Substitutions in a minibinder against the flavin reductase RutF

The starting design was a 72-residue minibinder that laid two helices against RutF, an NADH-FMN oxidoreductase of the flavin reductase (DIM6/NTAB) family from Alphaproteobacteria. All structures and binding effects described here were predicted by computation, not measured at the bench.

Target sequence: MGQRRMQGKSLRKRWKVESVQMGDSFTALDFRSACGQFATGVCVVTGMLDNKSPVGVTINSFSSVSLEPPLVLFCLDKNALSFDAFSIASRFAVNILAEDQQALSNNFARQSDDKFADIDYQVTEEGVPVLENCLTVMECRMYAVHDGGDHQIIVGEVSRIRKQREDARPLLYFRGGYNALASD

Starting binder: GPSPRSKRFAARMLRLIQKKAKRLIEGGAPNEEKQELIELVERYLEEQGHLFTDEQKAALREIIAKLKAAMN

Folding the sequences together gives this model.
Amino acid sequence: MGQRRMQGKSLRKRWKVESVQMGDSFTALDFRSACGQFATGVCVVTGMLDNKSPVGVTINSFSSVSLEPPLVLFCLDKNALSFDAFSIASRFAVNILAEDQQALSNNFARQSDDKFADIDYQVTEEGVPVLENCLTVMECRMYAVHDGGDHQIIVGEVSRIRKQREDARPLLYFRGGYNALASD
Amino acid sequence: GPSPRSKRFAARMLRLIQKKAKRLIEGGAPNEEKQELIELVERYLEEQGHLFTDEQKAALREIIAKLKAAMN
Repeated sequence: MGQRRMQGKSLRKRWKVESVQMGDSFTALDFRSACGQFATGVCVVTGMLDNKSPVGVTINSFSSVSLEPPLVLFCLDKNALSFDAFSIASRFAVNILAEDQQALSNNFARQSDDKFADIDYQVTEEGVPVLENCLTVMECRMYAVHDGGDHQIIVGEVSRIRKQREDARPLLYFRGGYNALASD
Repeated sequence: GPSPRSKRFAARMLRLIQKKAKRLIEGGAPNEEKQELIELVERYLEEQGHLFTDEQKAALREIIAKLKAAMN
């Protein structure tokens, strides 16, 4: 199975999307392959549904946006199970993953209702789940939402930064697979 | 006109917002939570208003009014 995105892995969905002609000169697969040449970090975005149920989703579409105000964004598939929660959330956290957190990344990439059963996390005074042992965590308020075709672009204003493992190396994603910085 | 995908998205969002607003009002949620939902709905109207019909926009504005009324 190819790792073209960190999102859900439905065979039916993957088959249909990969075969779709997107333009005169390229396919959906060509588009994903081109996007995969841009190496990224990996994060898990966390939030709270109805002030009771933590939700989370693995994302590599994170970007900084602005210094003043301090803004970041991520892009969320409208078909993700967590979409409804994040699309109407007031607050969320961006948990930037360390190299040794591939299992955590895989856990939050699954289409599952019970992603937090065996996960260490804290809930902030503002009611936002925060994962343990990441590189850093950015707590956000919803700033804006924009339509992005089959995704929604979600912009957050960063209200707090929690440094966790400053000396750890990042979990990377490149050409549909996990990667790491060289040791030296 | 709006695409079929945009129509499904707009209808889905309206239902989610209606459900959340009802829960906050009936559950006696703090005013801060009601205000946060008001601001979210205003952002949808401002930033993605083109995805909603006039009837859906009117429904969204009614939700804002109900949330405000429940704060008092």

The binder's first helix followed the target helix bearing F83, D84, S87 and I88, and reached the loop residues K78 and D50 at either end. Its second helix ran from target S90 and R91 along the strand spanning M142 to D147. Each step modified the template, meaning the best design up to that point.

1. R5K changed an arginine early in the binder's first helix that only grazed target G149 and D150. Against the template, it was predicted to leave binding about the same. The lysine made no lasting contact, suggesting that the arginine had contributed little, and R5 stayed.

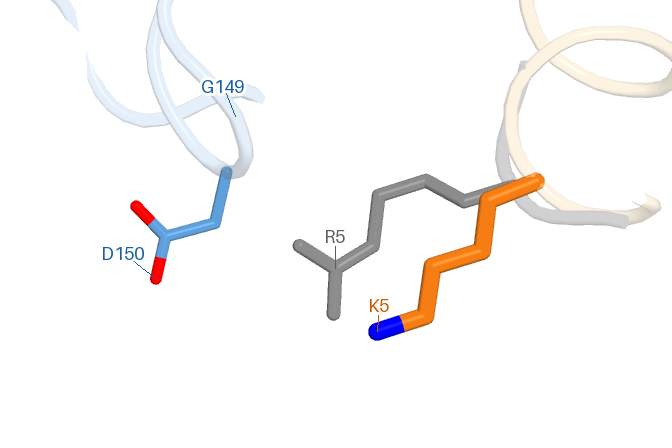
R5K beside target G149 and D150, with the old side chain in gray, the new one in orange and target residues in blue. These views use one predicted model apiece and draw its polar contacts as dashes; the text goes by what most predictions agree on, which may be fewer bonds.

2. F9V/K20Y altered two sites on the first helix. F9 had rested against target K78 and F83, while K20 lay on target I88 and hydrogen-bonded to its backbone. With the pair in place, predicted binding fell sharply, and it was dropped. The variant could not be placed reliably on the target. Losing the ring at 9, losing the amine at 20, or both could have been responsible.

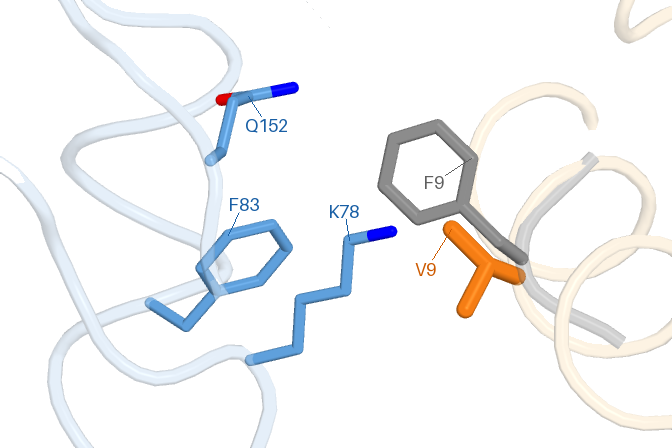
F9V, with the variant laid onto the template's pose, near target K78, F83 and Q152.

3. L16R replaced a first-helix leucine that sat against target D84 and I88. The prediction was a regression from the template, so L16 stayed. No dependable bound arrangement emerged. Although arginine could in principle pair with D84, its charged end was probably a poor cover for the hydrophobic I88.

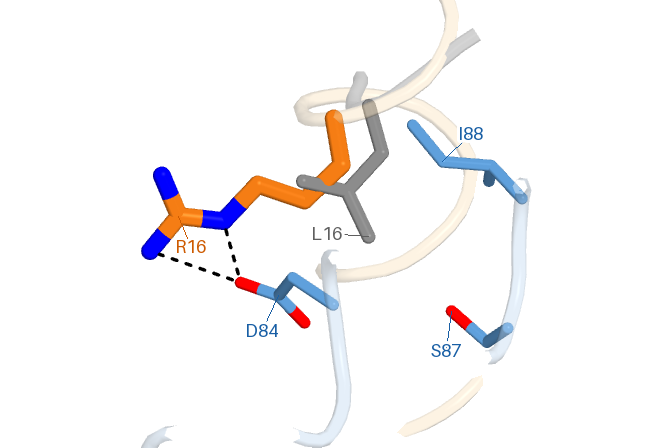
L16R with target D84, S87 and I88.

4. L16A/E36R changed that same leucine along with E36 on the second helix, which hydrogen-bonded to target S90 and formed a salt bridge with R91. The combination badly hurt computed binding and was discarded. Its position on the target was uncertain. Alanine would cover less of I88, and arginine would face a like charge in R91, but the two effects could not be separated.

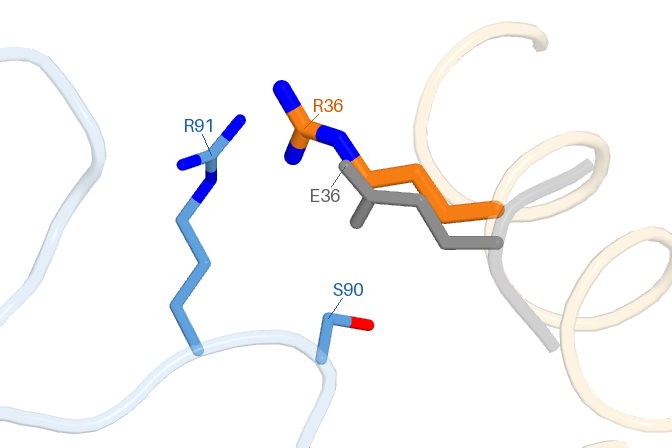
E36R with target S90 and R91.

5. L40P replaced a leucine in the middle of the second helix that leaned on target I88. Predicted binding worsened greatly, and L40 was retained. There was no trustworthy complex to inspect. Proline lacks the amide hydrogen needed within a helix, so it may have distorted the binder as well as removing a hydrophobic contact.

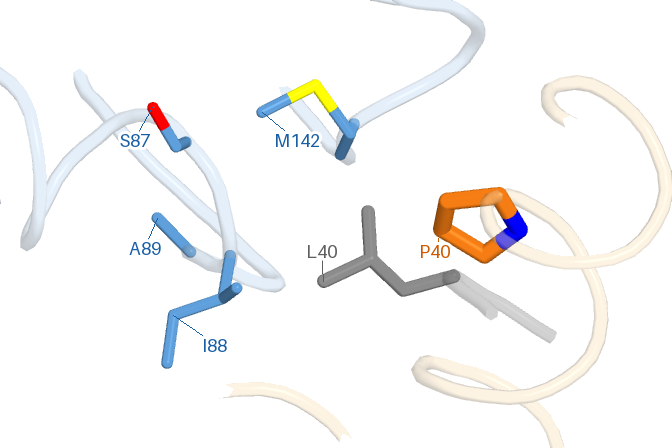
L40P among target S87, I88, A89 and M142.

6. E36D shortened the binder's partner for target S90 and R91 by one methylene. The model left the interface about as strong as before, and the template stood. Aspartate kept the salt bridge and still touched S90, though without the hydrogen bond. Binder R12 also lost its bond to the target K78 backbone, and binder Q48 its packing against D147. Charge seemed to matter more than reach at 36.

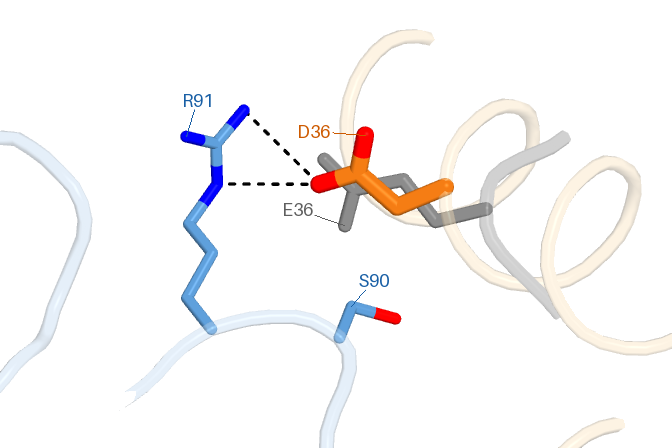
E36D with target S90 and R91.

7. R5H returned to the arginine that skimmed target G149 and D150. It was predicted to leave the binder essentially as good as the template, and was not carried forward. Histidine found no steady partner, although binder Y44 gained packing against target Q152. As with lysine, the result suggested a tolerant position at the rim.

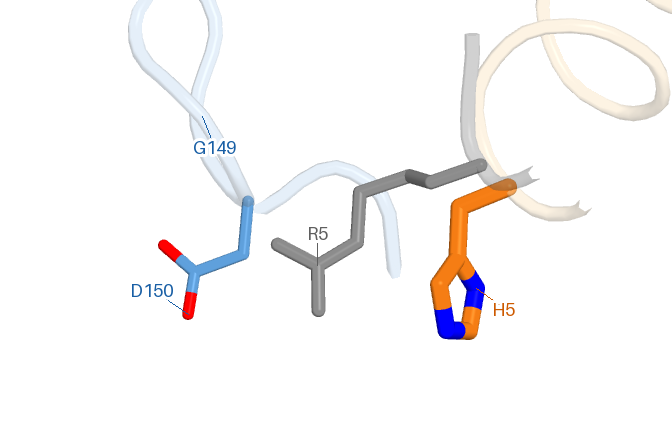
R5H beside target G149 and D150.

8. F9W/E47T changed one residue on each helix: F9, against target K78 and F83, and E47, against target H146. With both in place, predicted binding rose, and this became the template. Tryptophan kept K78, exchanged F83 for D147 and hydrogen-bonded to Q152, while threonine only brushed H146. Binder R5 settled against target G149, S6 bonded to D147, and M13 reached F83. Hydrogen bonds were lost from binder R43, Y44 and Q48 to target M142, Q152 and V145, respectively. The larger ring with its NH donor was a plausible source of the gain, but neither substitution was tried alone.

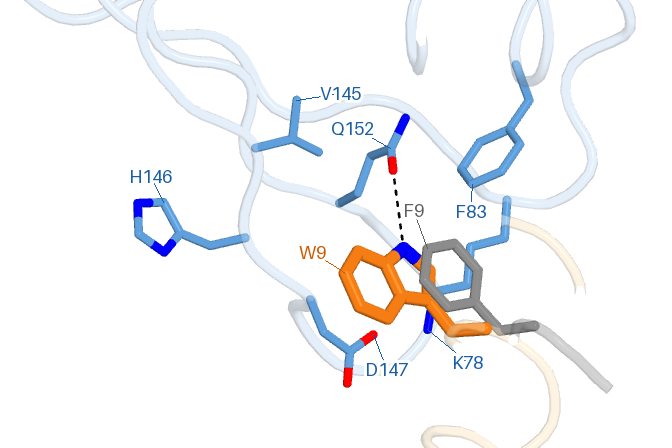
F9W among target K78, F83, V145, H146, D147 and Q152.

9. R23K replaced an arginine late in the first helix that lay against target D50 and formed a salt bridge with it. In the prediction this was a step back from the template, so R23 stayed. Lysine preserved the salt bridge but lost the packing, suggesting that the broad guanidinium group offered something beyond its charge.

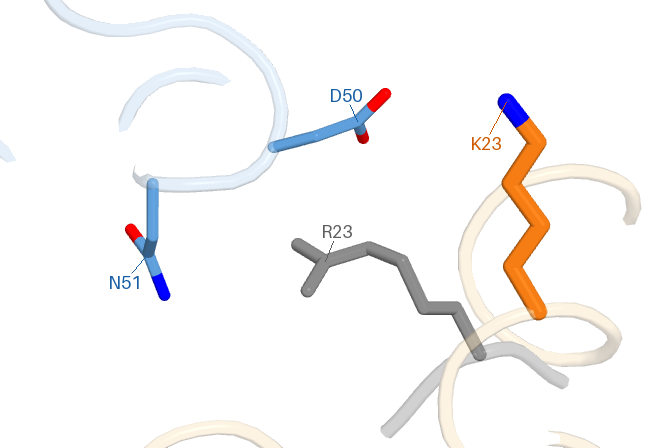
R23K with target D50 and N51.

10. M13N/Q48Y again involved both helices. M13 had covered target F83 and S87, and Q48 had hydrogen-bonded to target H146 and the D147 backbone. The pair severely hurt modelled binding and was set aside. No convincing complex was obtained. A short polar residue might have uncovered F83, or a bulky ring might have crowded the strand, and the cause remained open.

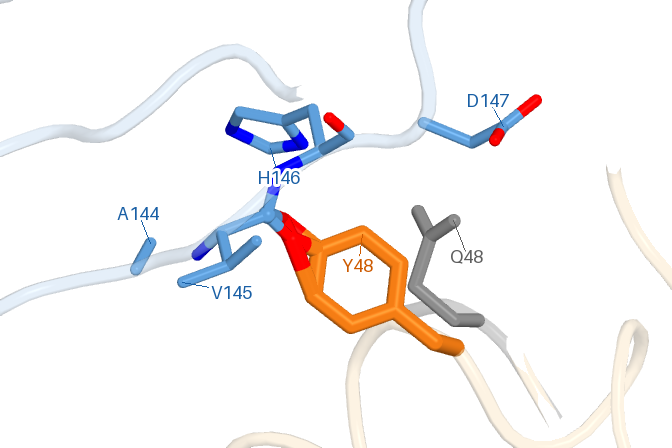
Q48Y along target A144, V145, H146 and D147.

11. Q48E exchanged that glutamine, bonded to target H146 and the D147 backbone, for an acid of similar shape. Predicted binding improved, and E48 entered the template. Glutamate kept the packing and hydrogen bond with H146 but gave up the backbone bond. A carboxylate may have been a better partner for the histidine, though the contacts alone did not explain the gain.

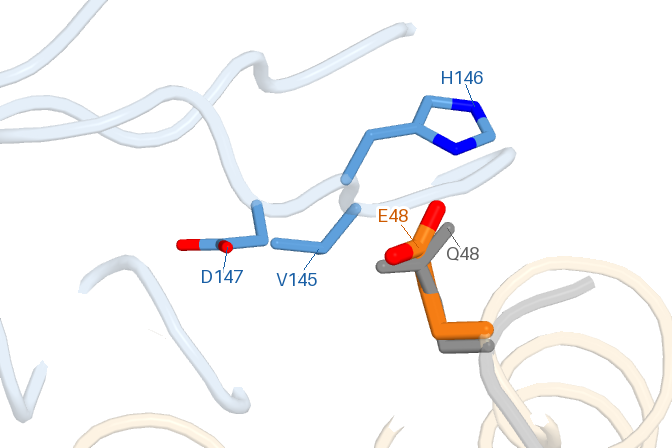
Q48E with target V145, H146 and D147.

12. I17Y replaced a first-helix isoleucine that made only glancing contact with target I88. The model indicated a stronger interface, and Y17 was carried forward. The tyrosine itself just skimmed target S87 and V145. Around it, binder W9 gained packing against Q152, and binder L40 moved from I88 to M142 and A144, while the hydrogen bonds from binder E36 to S90 and Y44 to S87 disappeared. The benefit may have come indirectly, through this resettling.

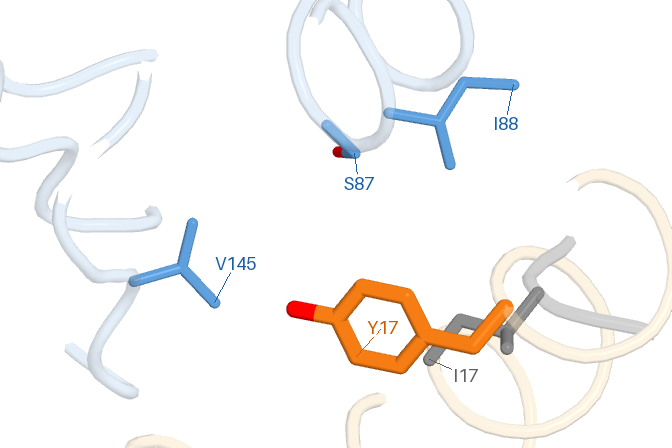
I17Y with target S87, I88 and V145.

13. E39K reversed the charge of a second-helix residue that had no persistent contact with the target. Binding was predicted to be about unchanged, and the template kept E39. Lysine found no partner either, which probably explained the indifference.

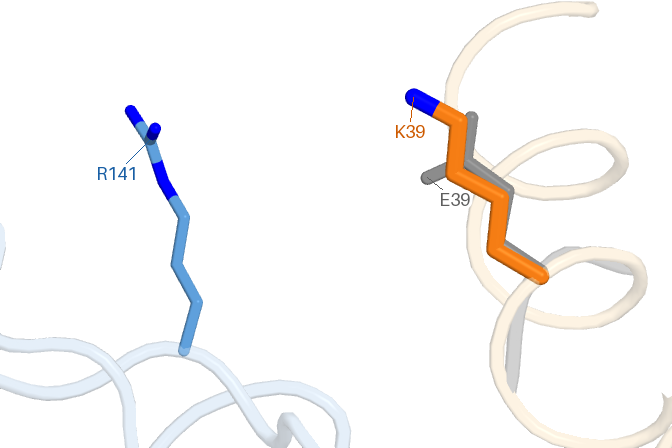
E39K shown with target R141.

14. Y44L put a smaller, aliphatic residue in place of a second-helix tyrosine that rested on target V145. With it, computed binding rose, giving a new template. Leucine scarcely reached V145, but binder W9 and M13 both closed onto that valine, and Y17 hydrogen-bonded to the target S87 backbone. Removing the ring likely gave the first helix room to sit closer.

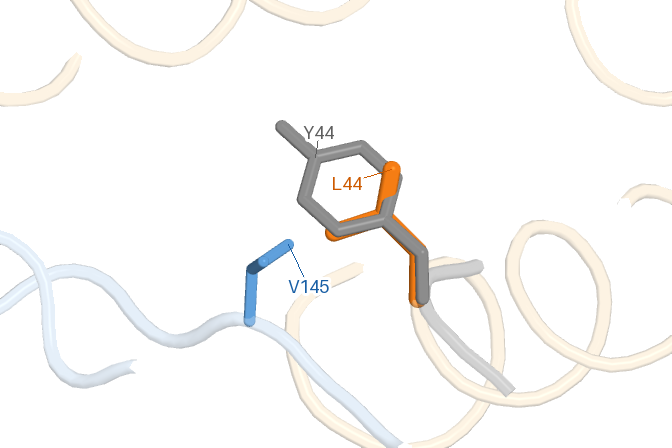
Y44L beside target V145.

15. L51H changed a leucine at the far end of the second helix that lay against target D147. The prediction showed no real change from the template, and L51 stayed. Histidine made the same contact, binder E48 gained a bond to the D147 backbone, and W9 lost its packing against target Q152. These small shifts may have offset one another.

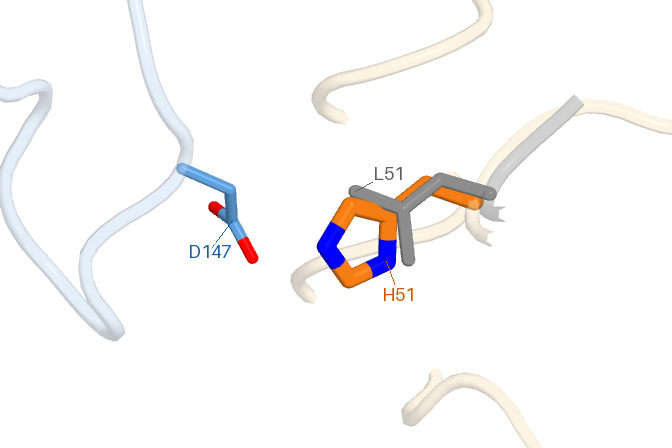
L51H beside target D147.

16. W9Q replaced the tryptophan that by now touched target K78, V145, H146, D147 and Q152 and hydrogen-bonded to the last of these. The substitution hurt predicted binding greatly, and W9 was retained. Glutamine reached only K78 and F83. Binder R5, S6 and M13 lost their respective contacts with target G149, D147 and V145, although E48 gained a bond to the D147 backbone. A flexible amide apparently could not stand in for a broad ring spanning loop and strand.

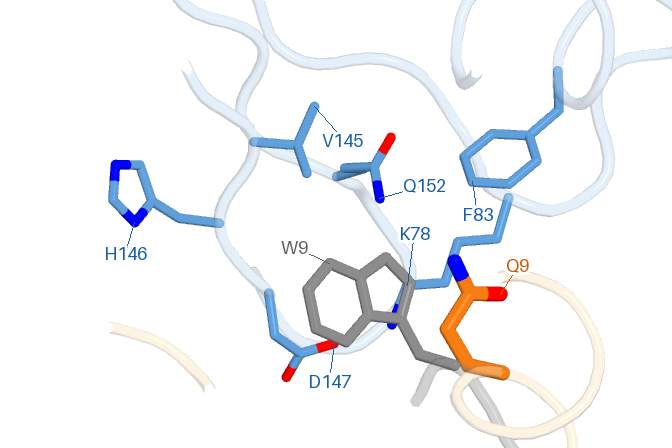
W9Q among target K78, F83, V145, H146, D147 and Q152.

The best design was the template from step 14, carrying F9W/I17Y/Y44L/E47T/Q48E. It was predicted to bind far better than the start, and its interface was modelled with confidence.

Final binder: GPSPRSKRWAARMLRLYQKKAKRLIEGGAPNEEKQELIELVERLLETEGHLFTDEQKAALREIIAKLKAAMN

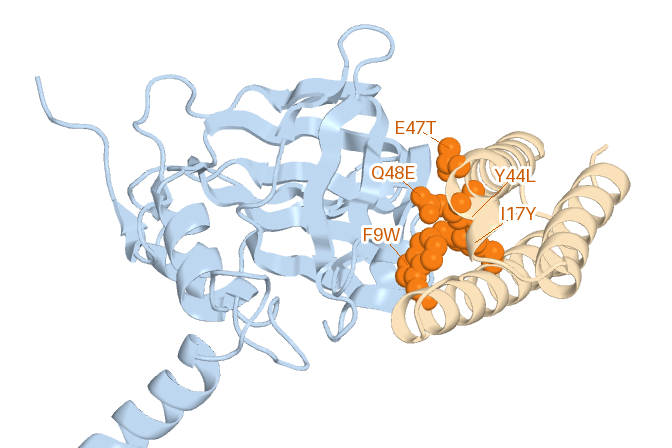
The whole final complex, with the target in pale blue, the binder in pale orange and side chains that differ from the start as orange spheres.

Overall, the predictions favored a binder whose first helix presented a hydrophobic face edged with charges. That meant a large aromatic at 9, with tryptophan bridging target K78 and the strand around V145, and leucine at 16 over I88. Methionine at 13 covered F83 and V145, though it was never varied alone. Tyrosine was preferred at 17 and, with it present, leucine over tyrosine at 44.

Among polar positions, the predictions favored arginine over lysine at 23, facing target D50, and glutamate at 48, facing H146. Either acid served at 36, opposite R91. Binder R12, K20 and R43 supplied hydrogen bonds to the target backbone, but their individual worth was untested. Positions 5, 39 and 51 tolerated the substitutions tried. The changes to avoid, on these predictions, were glutamine at 9, arginine at 16 and proline at 40, where leucine ended up against target M142 and A144. The pairs F9V/K20Y, L16A/E36R and M13N/Q48Y were also strongly disfavored, each having shrunk a hydrophobic residue on the first helix while altering a polar contact.